Mutations in an antibody Fv directed at a bacterial four-helix bundle protein

A tyrosine flanked by acidic residues marks the site addressed on the target, a bacterial four-helix bundle protein. Aliphatic side chains continue along the same helix toward a short loop.

Target sequence: MKEKLKKRTQTFAIDCGYLCSRFPATREYDAYCRQLIRCAASVGANYRAACRAKSDADFLNKLKIVEEEADESMYFLEILLIISQKEHQEIKRLLQEANELLSIIVASINTVRKRIKDKK

Starting Fv: VH: EVQLLESGGGLVQPGGSLRLSCAASGFTSNDRLMAWVRQAPGKGLEWVSLLTVKVNIAYYADSVKGRFTISRDNSKNTLFLQMNRLRVEDTAVYFCVRQRRPTLLKGALWGRGTLVTVSS VL: DIQMTQSPSTLSASVGDRVTMTCRASQTIDNYLAWYQQKPGKAPKLLIYQASSLESGIPSRFSGSGSGTEFTLTISSLQPDDVATYYCQQYSNLFTFGLGTKVEIK

The two are predicted to dock like this:
Amino acid sequence: MKEKLKKRTQTFAIDCGYLCSRFPATREYDAYCRQLIRCAASVGANYRAACRAKSDADFLNKLKIVEEEADESMYFLEILLIISQKEHQEIKRLLQEANELLSIIVASINTVRKRIKDKK
Amino acid sequence: EVQLLESGGGLVQPGGSLRLSCAASGFTSNDRLMAWVRQAPGKGLEWVSLLTVKVNIAYYADSVKGRFTISRDNSKNTLFLQMNRLRVEDTAVYFCVRQRRPTLLKGALWGRGTLVTVSS
Amino acid sequence: DIQMTQSPSTLSASVGDRVTMTCRASQTIDNYLAWYQQKPGKAPKLLIYQASSLESGIPSRFSGSGSGTEFTLTISSLQPDDVATYYCQQYSNLFTFGLGTKVEIK
């Protein structure tokens, strides 16, 4: 389960990078693409850090960062969808993937919160 | 509860200038997209300008390009629309719109509008 | 430049009637379409986003359908409170509104 999600978040970041390479190298697209690449890479990096957490509290904190970065990735994908004349199918695919990753992370957060509460 | 309040509308002669303001009352928002939408008396809705807040990039409808400038102040709580070289066709109620959520349009906040009348 | 065409421009119906209005895009916008209700002197109110998703707090008698270029807003049983002008908006490339459908009670 954790190994599947590590791979999935890595693929998401790589695919966001490929998407960005298809846009013009203008100041406008560069600004959005730089942010998307940063956020998308951060999703996987923080998920891997969460998998090495020292406690449930540490795990929860790391998962919240993953949630924030996935949400921010969706924001920049939505902006690219609005302003772009092309690549709409790939943008929509990555939006769906980011939303699915976000749902998985939210479910994991809820499970960890319950586990912390039950230990008391 | 956050409410949006537009101000700065009024009567102005063709060729004149006005600056509209849109202030949020209450909780400081984590806005992602800000916009101005106008409605001429008895007519439909027309988007005017869009600001992508995180990277501060502006977009304009063709009808206002080169005459209007969208901006926000350093407090990030006030959106502006500078309107120069006003025409009779710019007569409208101007609405401020702020998006606070990652999914486009869902949960966007609309102001009450401010009337701009351009008349000799 | 995506143009949005709404029809009819005016619609008269009786309380309890099922009413249907349409919105056509000049090119595909997939499901990136919203419907708004606007009453005189008020800001537009979002009813439907993503062609068919109902916004929170909107009565279930409102529904949206369609994708690509043809979209429909349906009010299953018209109520007096539904007298308003309805706008569609595409958000597939920037934003464009239709000219509206005014709904009246006979």
């Amino acid at each position: 389960m954790k190994e599947k999600l590590k791979k999935r978040t890595q693929t998401f970041a790589i695919d966001c990078g490929y998407l960005c390479s298809r846009f013009p190298a203008t100041r406008e697209y560069d600004a959005y693409c730089r942010q998307l690449i940063r956020c998308a890479a951060s999703v996987g990096a923080n998920y891997r850090a969460a998998c090495r957490a020292k406690s449930d509290a540490d795990f929860l904190n790391k998962l919240k960062i993953v949630e924030e970065e996935a949400d921010e990735s969706m924001y920049f994908l939505e902006i690219l969808l609005i302003i772009s004349q092309k690549e709409h199918q790939e943008i929509k695919r990555l939006l769906q993937e980011a939303n699915e990753l976000l749902s998985i992370i939210v479910a994991s957060i809820n499970t960890v919160r319950k586990r912390i509460k039950d230990k008391k | 509860e956050v409410q949006l309040l537009e101000s700065g509308g009024g009567l102005v002669q063709p060729g004149g200038s006005l600056r509209l303001s849109c202030a949020a009352s209450g909780f400081t928002s984590n806005d992602r997209l800000m916009a101005w939408v106008r409605q001429a008396p008895g007519k439909g809705l027309e988007w005017v300008s869009l600001l992508t807040v995180k990277v501060n990039i502006a977009y304009y409808a063709d009808s206002v390009k080169g005459r209007f400038t969208i901006s926000r102040d350093n407090s990030k709580n006030t959106l502006f629309l500078q309107m120069n070289r006003l025409r009779v066709e710019d007569t409208a109620v101007y609405f401020c719109v702020r998006q606070r959520r990652p999914t486009l349009l869902k949960g966007a906040l609309w102001g009450r509008g401010t009337l701009v009348t351009v008349s000799s | 430049d995506i143009q949005m065409t709404q029809s009819p421009s005016t619609l008269s119906a009786s309380v309890g009637d099922r009413v249907t209005m349409t919105c056509r895009a000049s090119q595909t916008i997939d499901n990136y379409l919203a419907w708004y209700q606007q009453k005189p002197g008020k800001a537009p109110k979002l009813l439907i986003y993503q062609a068919s998703s109902l916004e929170s707090g909107i009565p279930s008698r409102f529904s949206g359908s369609g994708s690509g270029t043809e979209f429909t807003l349906t009010i299953s049983s018209l109520q007096p409170d539904d007298v308003a002008t309805y706008y569609c908006q595409q958000y597939s490339n920037l934003f464009t509104f239709g000219l509206g459908t005014k709904v009246e009670i006979k």

All structures and binding outcomes are computed predictions, untested by experiment. The prefixes H: and L: mark the binder's heavy and light chains, and unprefixed residues belong to the target. Numbering is sequential along each chain. Each candidate is made from, and compared with, the best design so far, called the working design.

(1) H:L104D replaces a CDR-H3 leucine that rests against Glu78 and hydrogen-bonds to it through the backbone. The prediction is a probable gain in affinity, and the mutation is carried forward. The aspartate only grazes Glu78. Elsewhere, H:Arg32 meets Glu72, H:Arg101 meets Tyr75, and H:Lys54 nears the like-charged Arg38. The local contacts do not explain the gain, which may be indirect.

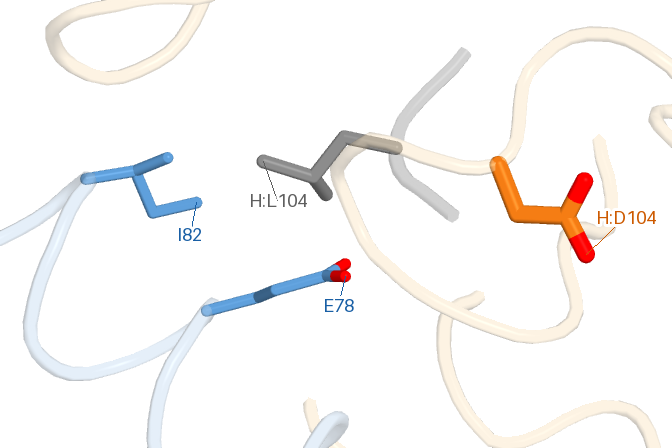
H:L104D near Glu78 and Ile82, with the old side chain gray, the new one orange and target residues blue. Here and below, any dashes link polar atoms that lie close in one sampled model; a bond that most other predictions lack is treated as absent in the text.

(2) H:P102I replaces a CDR-H3 proline nestled among Tyr75, Glu78, Ile79 and Ile82. The variant shows much poorer predicted binding and is set aside. No reliable bound arrangement emerges, so contacts cannot be compared. The compact ring may both fit this surface and shape the loop.

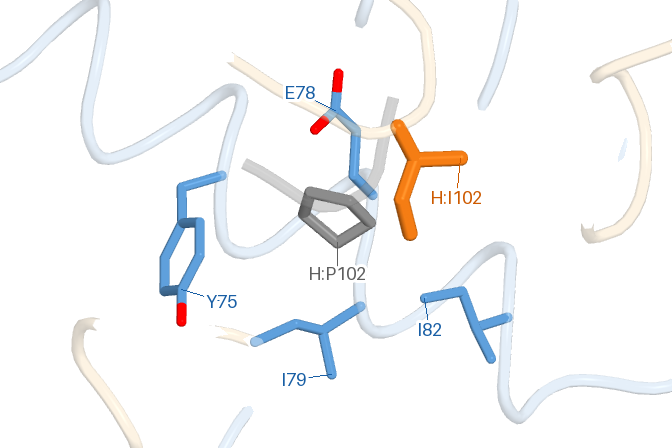
H:P102I with Tyr75, Glu78, Ile79 and Ile82.

(3) H:R32G removes a CDR-H1 side chain that forms a salt bridge with Asp71 and lies against Glu72 and Tyr75. Modelled binding worsens, so the arginine stays. Glycine retains only the backbone hydrogen bond to Tyr75, and CDR-H3 loses packing against Met74 and Ile82. New CDR-H2 contacts apparently cannot make up for the missing charge and surface.

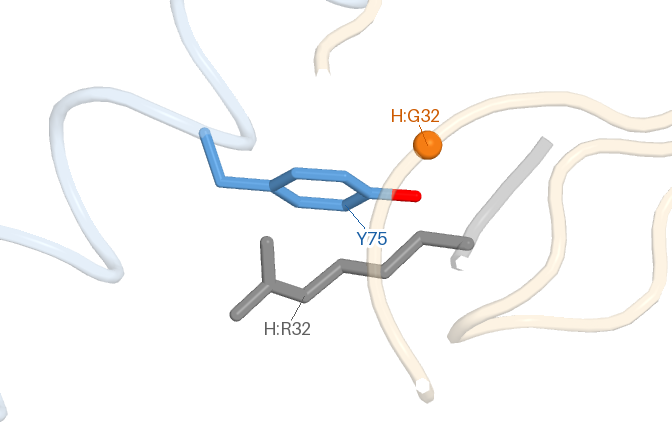
H:R32G beside Tyr75, with the old binder superimposed on the new pose.

(4) H:K54T shortens a CDR-H2 residue that pairs with Glu72, touches Gln35 and Phe76, and sits near Arg38. The computed outcome for target engagement is essentially no change, and the lysine is retained. Threonine contacts Tyr75 and Phe76, while the Glu72 salt bridge disappears, as does that between H:Arg100 and Asp71. New packing and relief from Arg38 repulsion may offset these losses.

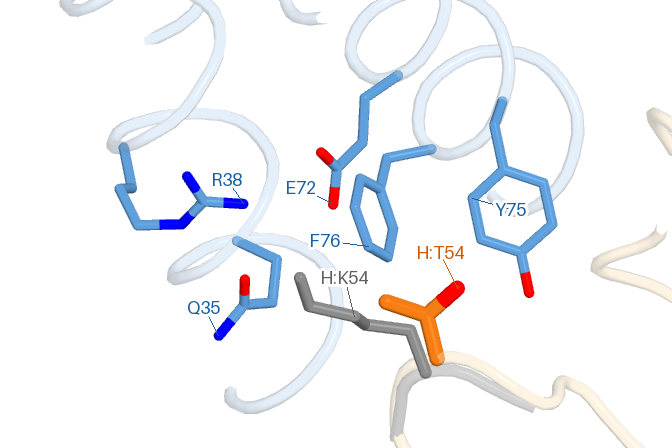
H:K54T with Gln35, Arg38, Glu72, Tyr75 and Phe76.

(5) H:R101W replaces a CDR-H3 arginine that forms salt bridges with Asp71 and Glu78 while lying along Met74, Tyr75 and Glu78. Predicted affinity falls sharply relative to the working design, which stands. The complex cannot be modelled with confidence. A bulky, neutral indole presumably suits the space between these carboxylates poorly.

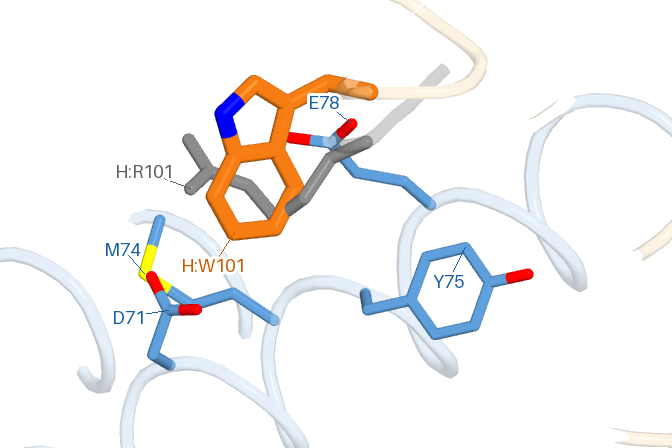
H:R101W with Asp71, Met74, Tyr75 and Glu78.

(6) L:Y32F removes the hydroxyl from a CDR-L1 tyrosine lying against Leu81 and Lys92. The prediction suggests no real difference in affinity, and tyrosine stays. Phenylalanine touches the same residues, although H:Arg32 loses contact with Glu72. The ring therefore seems to matter more than its hydroxyl.

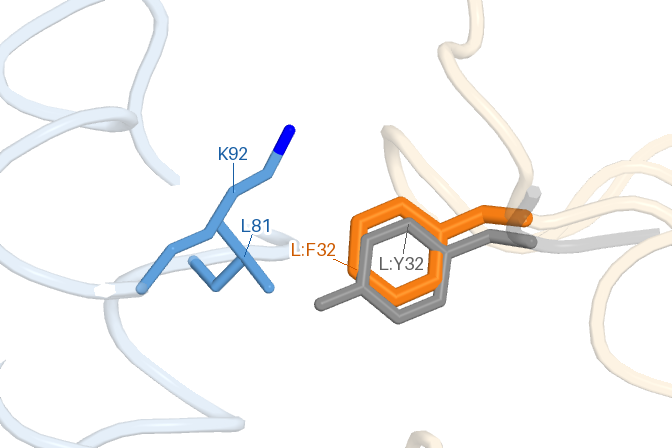
L:Y32F with Leu81 and Lys92.

(7) L:S92D changes a CDR-L3 serine in marginal contact with Leu81 and Ile82. This candidate shows better predicted binding and becomes the working design. Aspartate forms a salt bridge with Lys92, and L:Asn93 gains a hydrogen bond to the Ser84 backbone. H:Lys54 also leaves Arg38 and meets Tyr75. The likely benefit is that an underused position now complements a target charge.

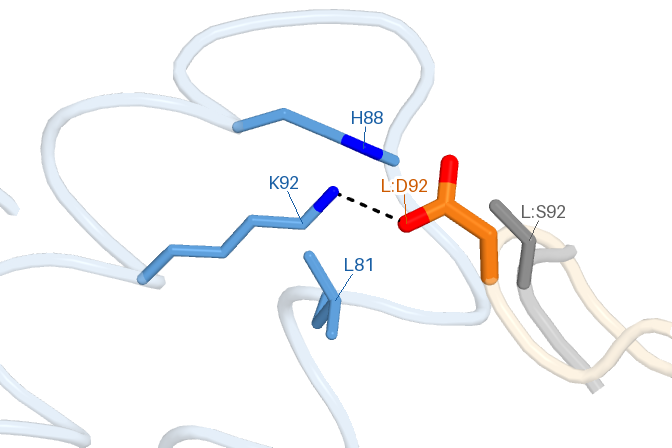
L:S92D with Leu81, His88 and Lys92.

(8) H:R101I puts a branched hydrocarbon in place of the arginine linking Asp71 and Glu78. Modelled binding worsens greatly, and the candidate is dropped. The Fv adopts a different pose, with the isoleucine against Leu95, Gln96 and Asn99. This suggests that the arginine helps position the whole binder.

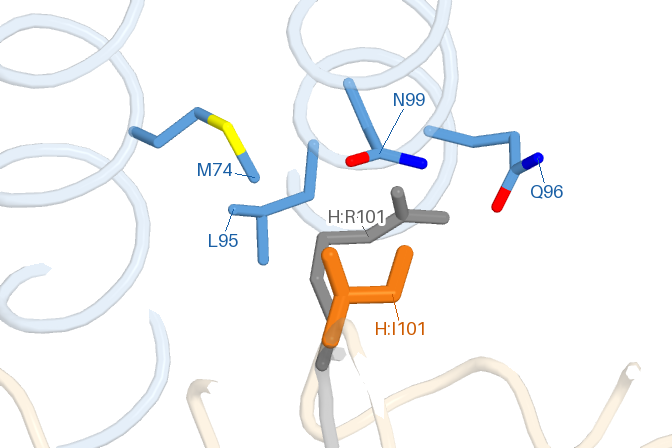
H:R101I with Met74, Leu95, Gln96 and Asn99, the old binder being superimposed on the new pose.

(9) H:Y59F alters a CDR-H2 tyrosine that hydrogen-bonds to the target's Glu28 and Tyr32 and packs against them and Ile83. The computed outcome is a large loss of engagement, so the tyrosine remains. Phenylalanine touches only Ile82 and Ile83, and packing by H:Thr52, H:Pro102 and L:Tyr32 diminishes. The hydroxyl probably secures this edge of the interface.

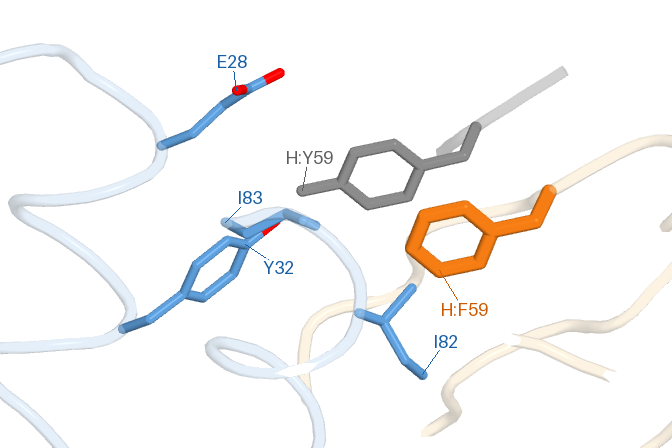
H:Y59F with target residues Glu28, Tyr32, Ile82 and Ile83.

(10) L:L94P changes a CDR-L3 residue whose backbone hydrogen-bonds to that of Ile82. Expected affinity decreases relative to the working design, which keeps leucine. Proline rests against Ile82, but the hydrogen bond is gone, plausibly because proline has no amide hydrogen to donate.

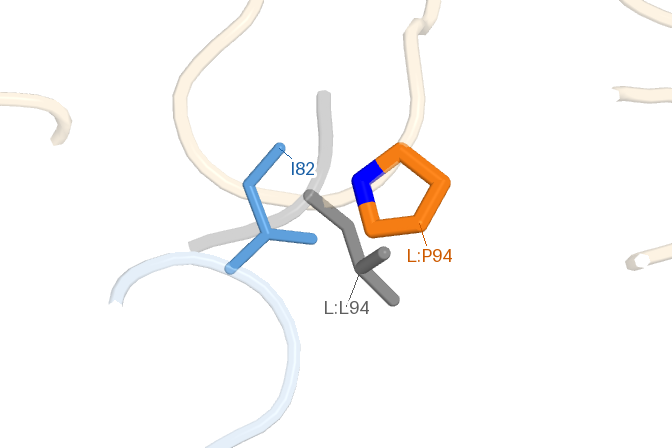
L:L94P with Ile82.

(11) H:D104E lengthens the CDR-H3 aspartate that only grazes Glu78. The prediction points to a gain in affinity, and glutamate enters the working design. It too makes scant contact with Glu78, and no other contacts change, leaving the improvement unexplained.

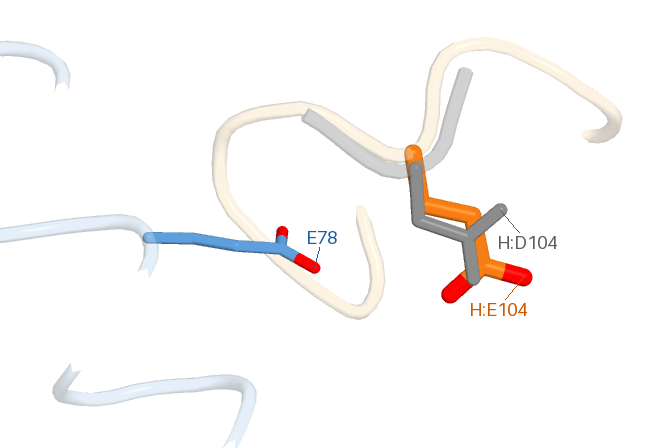
H:D104E with Glu78.

(12) H:R101H substitutes an imidazole for the guanidinium paired with Asp71 and Glu78. The variant shows far poorer predicted binding and is not kept. Histidine hydrogen-bonds to both acids and preserves the packing, but forms no salt bridges. Hydrogen bonds from H:Lys54 to Tyr75 and from H:Tyr59 to Glu28 are also lost. A mostly neutral side chain apparently cannot stand in for a positive charge here.

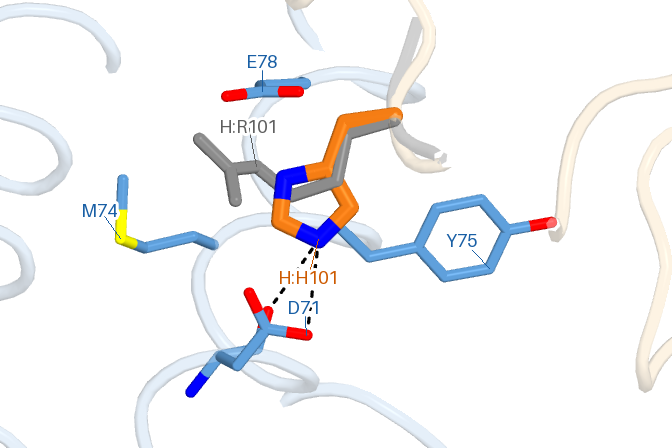
H:R101H with Asp71, Met74, Tyr75 and Glu78.

(13) H:P102Y places an aromatic side chain where proline meets Tyr75, Glu78, Ile79 and Ile82. Modelled binding worsens markedly, and proline is retained. Tyrosine touches Glu78 and Ile82 and adds a backbone hydrogen bond to Glu78, but misses Tyr75 and Ile79. H:Thr52 also parts from the target's Tyr32, suggesting that the larger residue disturbs the seating of neighboring loops.

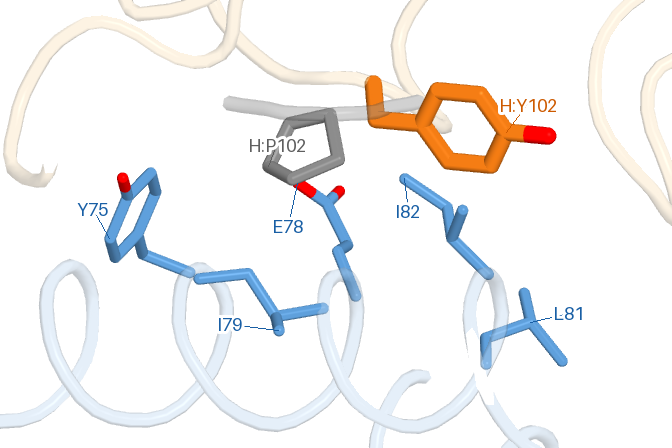
H:P102Y with Tyr75, Glu78, Ile79, Leu81 and Ile82.

(14) L:Y32R replaces the ring lying against Leu81 and Lys92 with a cationic side chain. The computed outcome is a loss of engagement, and the working design stands. Arginine keeps both contacts but brings its charge close to Lys92. H:Pro102 separates from Ile82, and L:Asp92 loses a hydrogen bond to His88. Repulsion is a likely cause, since neutral phenylalanine is tolerated.

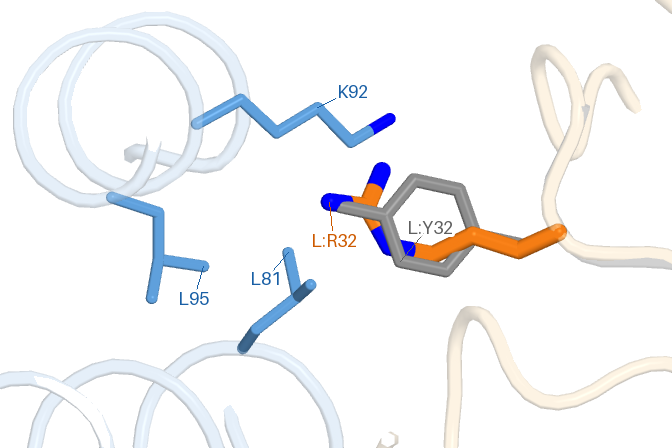
L:Y32R with Leu81, Lys92 and Leu95.

(15) H:R101K exchanges the arginine spanning Asp71 and Glu78 for another cation. Predicted affinity decreases relative to the working design, so arginine stays. Lysine keeps the packing and the Asp71 salt bridge but lacks the bridge to Glu78. Its penalty is milder than those of tryptophan, isoleucine and histidine, implying that both charge and the broad reach of guanidinium matter.

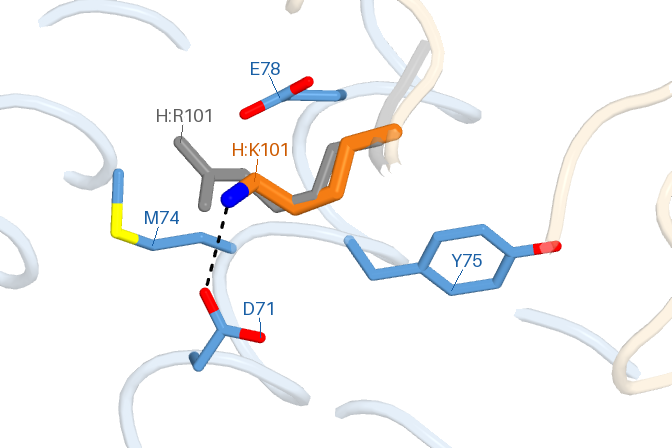
H:R101K with Asp71, Met74, Tyr75 and Glu78.

(16) L:N93F replaces a CDR-L3 asparagine that hydrogen-bonds to Gln85 and to the backbone of Ile82 and Ser84. The prediction is a probable large loss in affinity, and the mutation is discarded. Phenylalanine lies along Ile82, Ile83, Ser84 and Gln85 without those bonds. The exposed backbone at this helix end seems to need a polar partner.

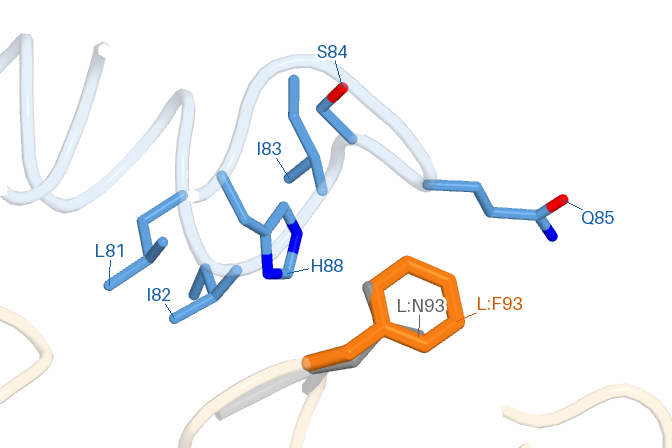
L:N93F with Ile82, Ile83, Ser84 and Gln85.

(17) H:P102H introduces a polar ring at the proline seated among Tyr75, Glu78, Ile79 and Ile82. Modelled binding worsens severely, leaving the working design unchanged. Histidine makes a backbone hydrogen bond to Glu78 but packs only against Ile82. As with tyrosine, the added bond appears unable to compensate for proline's fit and rigidity.

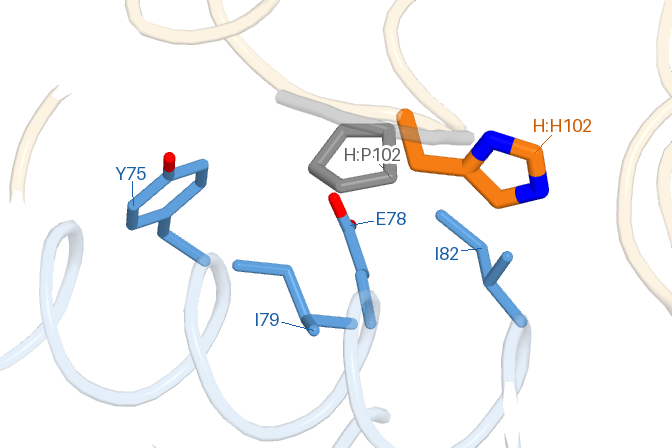
H:P102H with Tyr75, Glu78, Ile79 and Ile82.

The best design overall is candidate 11, which carries H:L104E/L:S92D relative to the start. Its interface is modelled with confidence, and its predicted binding is far better than that of the starting Fv.

Final Fv: VH: EVQLLESGGGLVQPGGSLRLSCAASGFTSNDRLMAWVRQAPGKGLEWVSLLTVKVNIAYYADSVKGRFTISRDNSKNTLFLQMNRLRVEDTAVYFCVRQRRPTELKGALWGRGTLVTVSS VL: DIQMTQSPSTLSASVGDRVTMTCRASQTIDNYLAWYQQKPGKAPKLLIYQASSLESGIPSRFSGSGSGTEFTLTISSLQPDDVATYYCQQYDNLFTFGLGTKVEIK

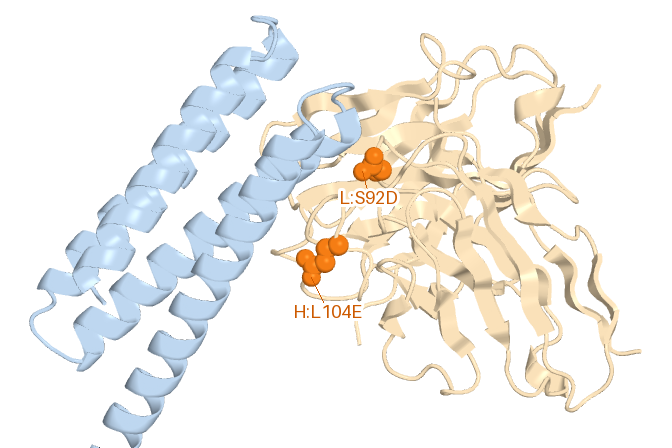
The final complex, with the target pale blue, the binder pale orange and side chains that differ from the start as orange spheres.

The predictions favor an interface centered on CDR-H3, with H:Arg101 spanning Asp71 and Glu78 and the compact H:Pro102 against Tyr75, Ile79 and Ile82. H:Arg32 adds positive charge at Asp71. Around this core, they favor specific hydrogen bonds: the H:Tyr59 hydroxyl to the target's Glu28 and Tyr32, the L:Asn93 amide to the helix end, and the L:Leu94 backbone to Ile82. Lys92 is best met by an acid at L:92 and a neutral aromatic ring at L:32. Glutamate is preferred at H:104, for reasons the contacts do not reveal, while H:54 accepts lysine or threonine. The predictions disfavor replacing the central arginine or proline, cutting H:32 back to glycine, placing a cation beside Lys92, and trading the hydrogen bonds at H:59, L:93 or L:94 for nonpolar contact.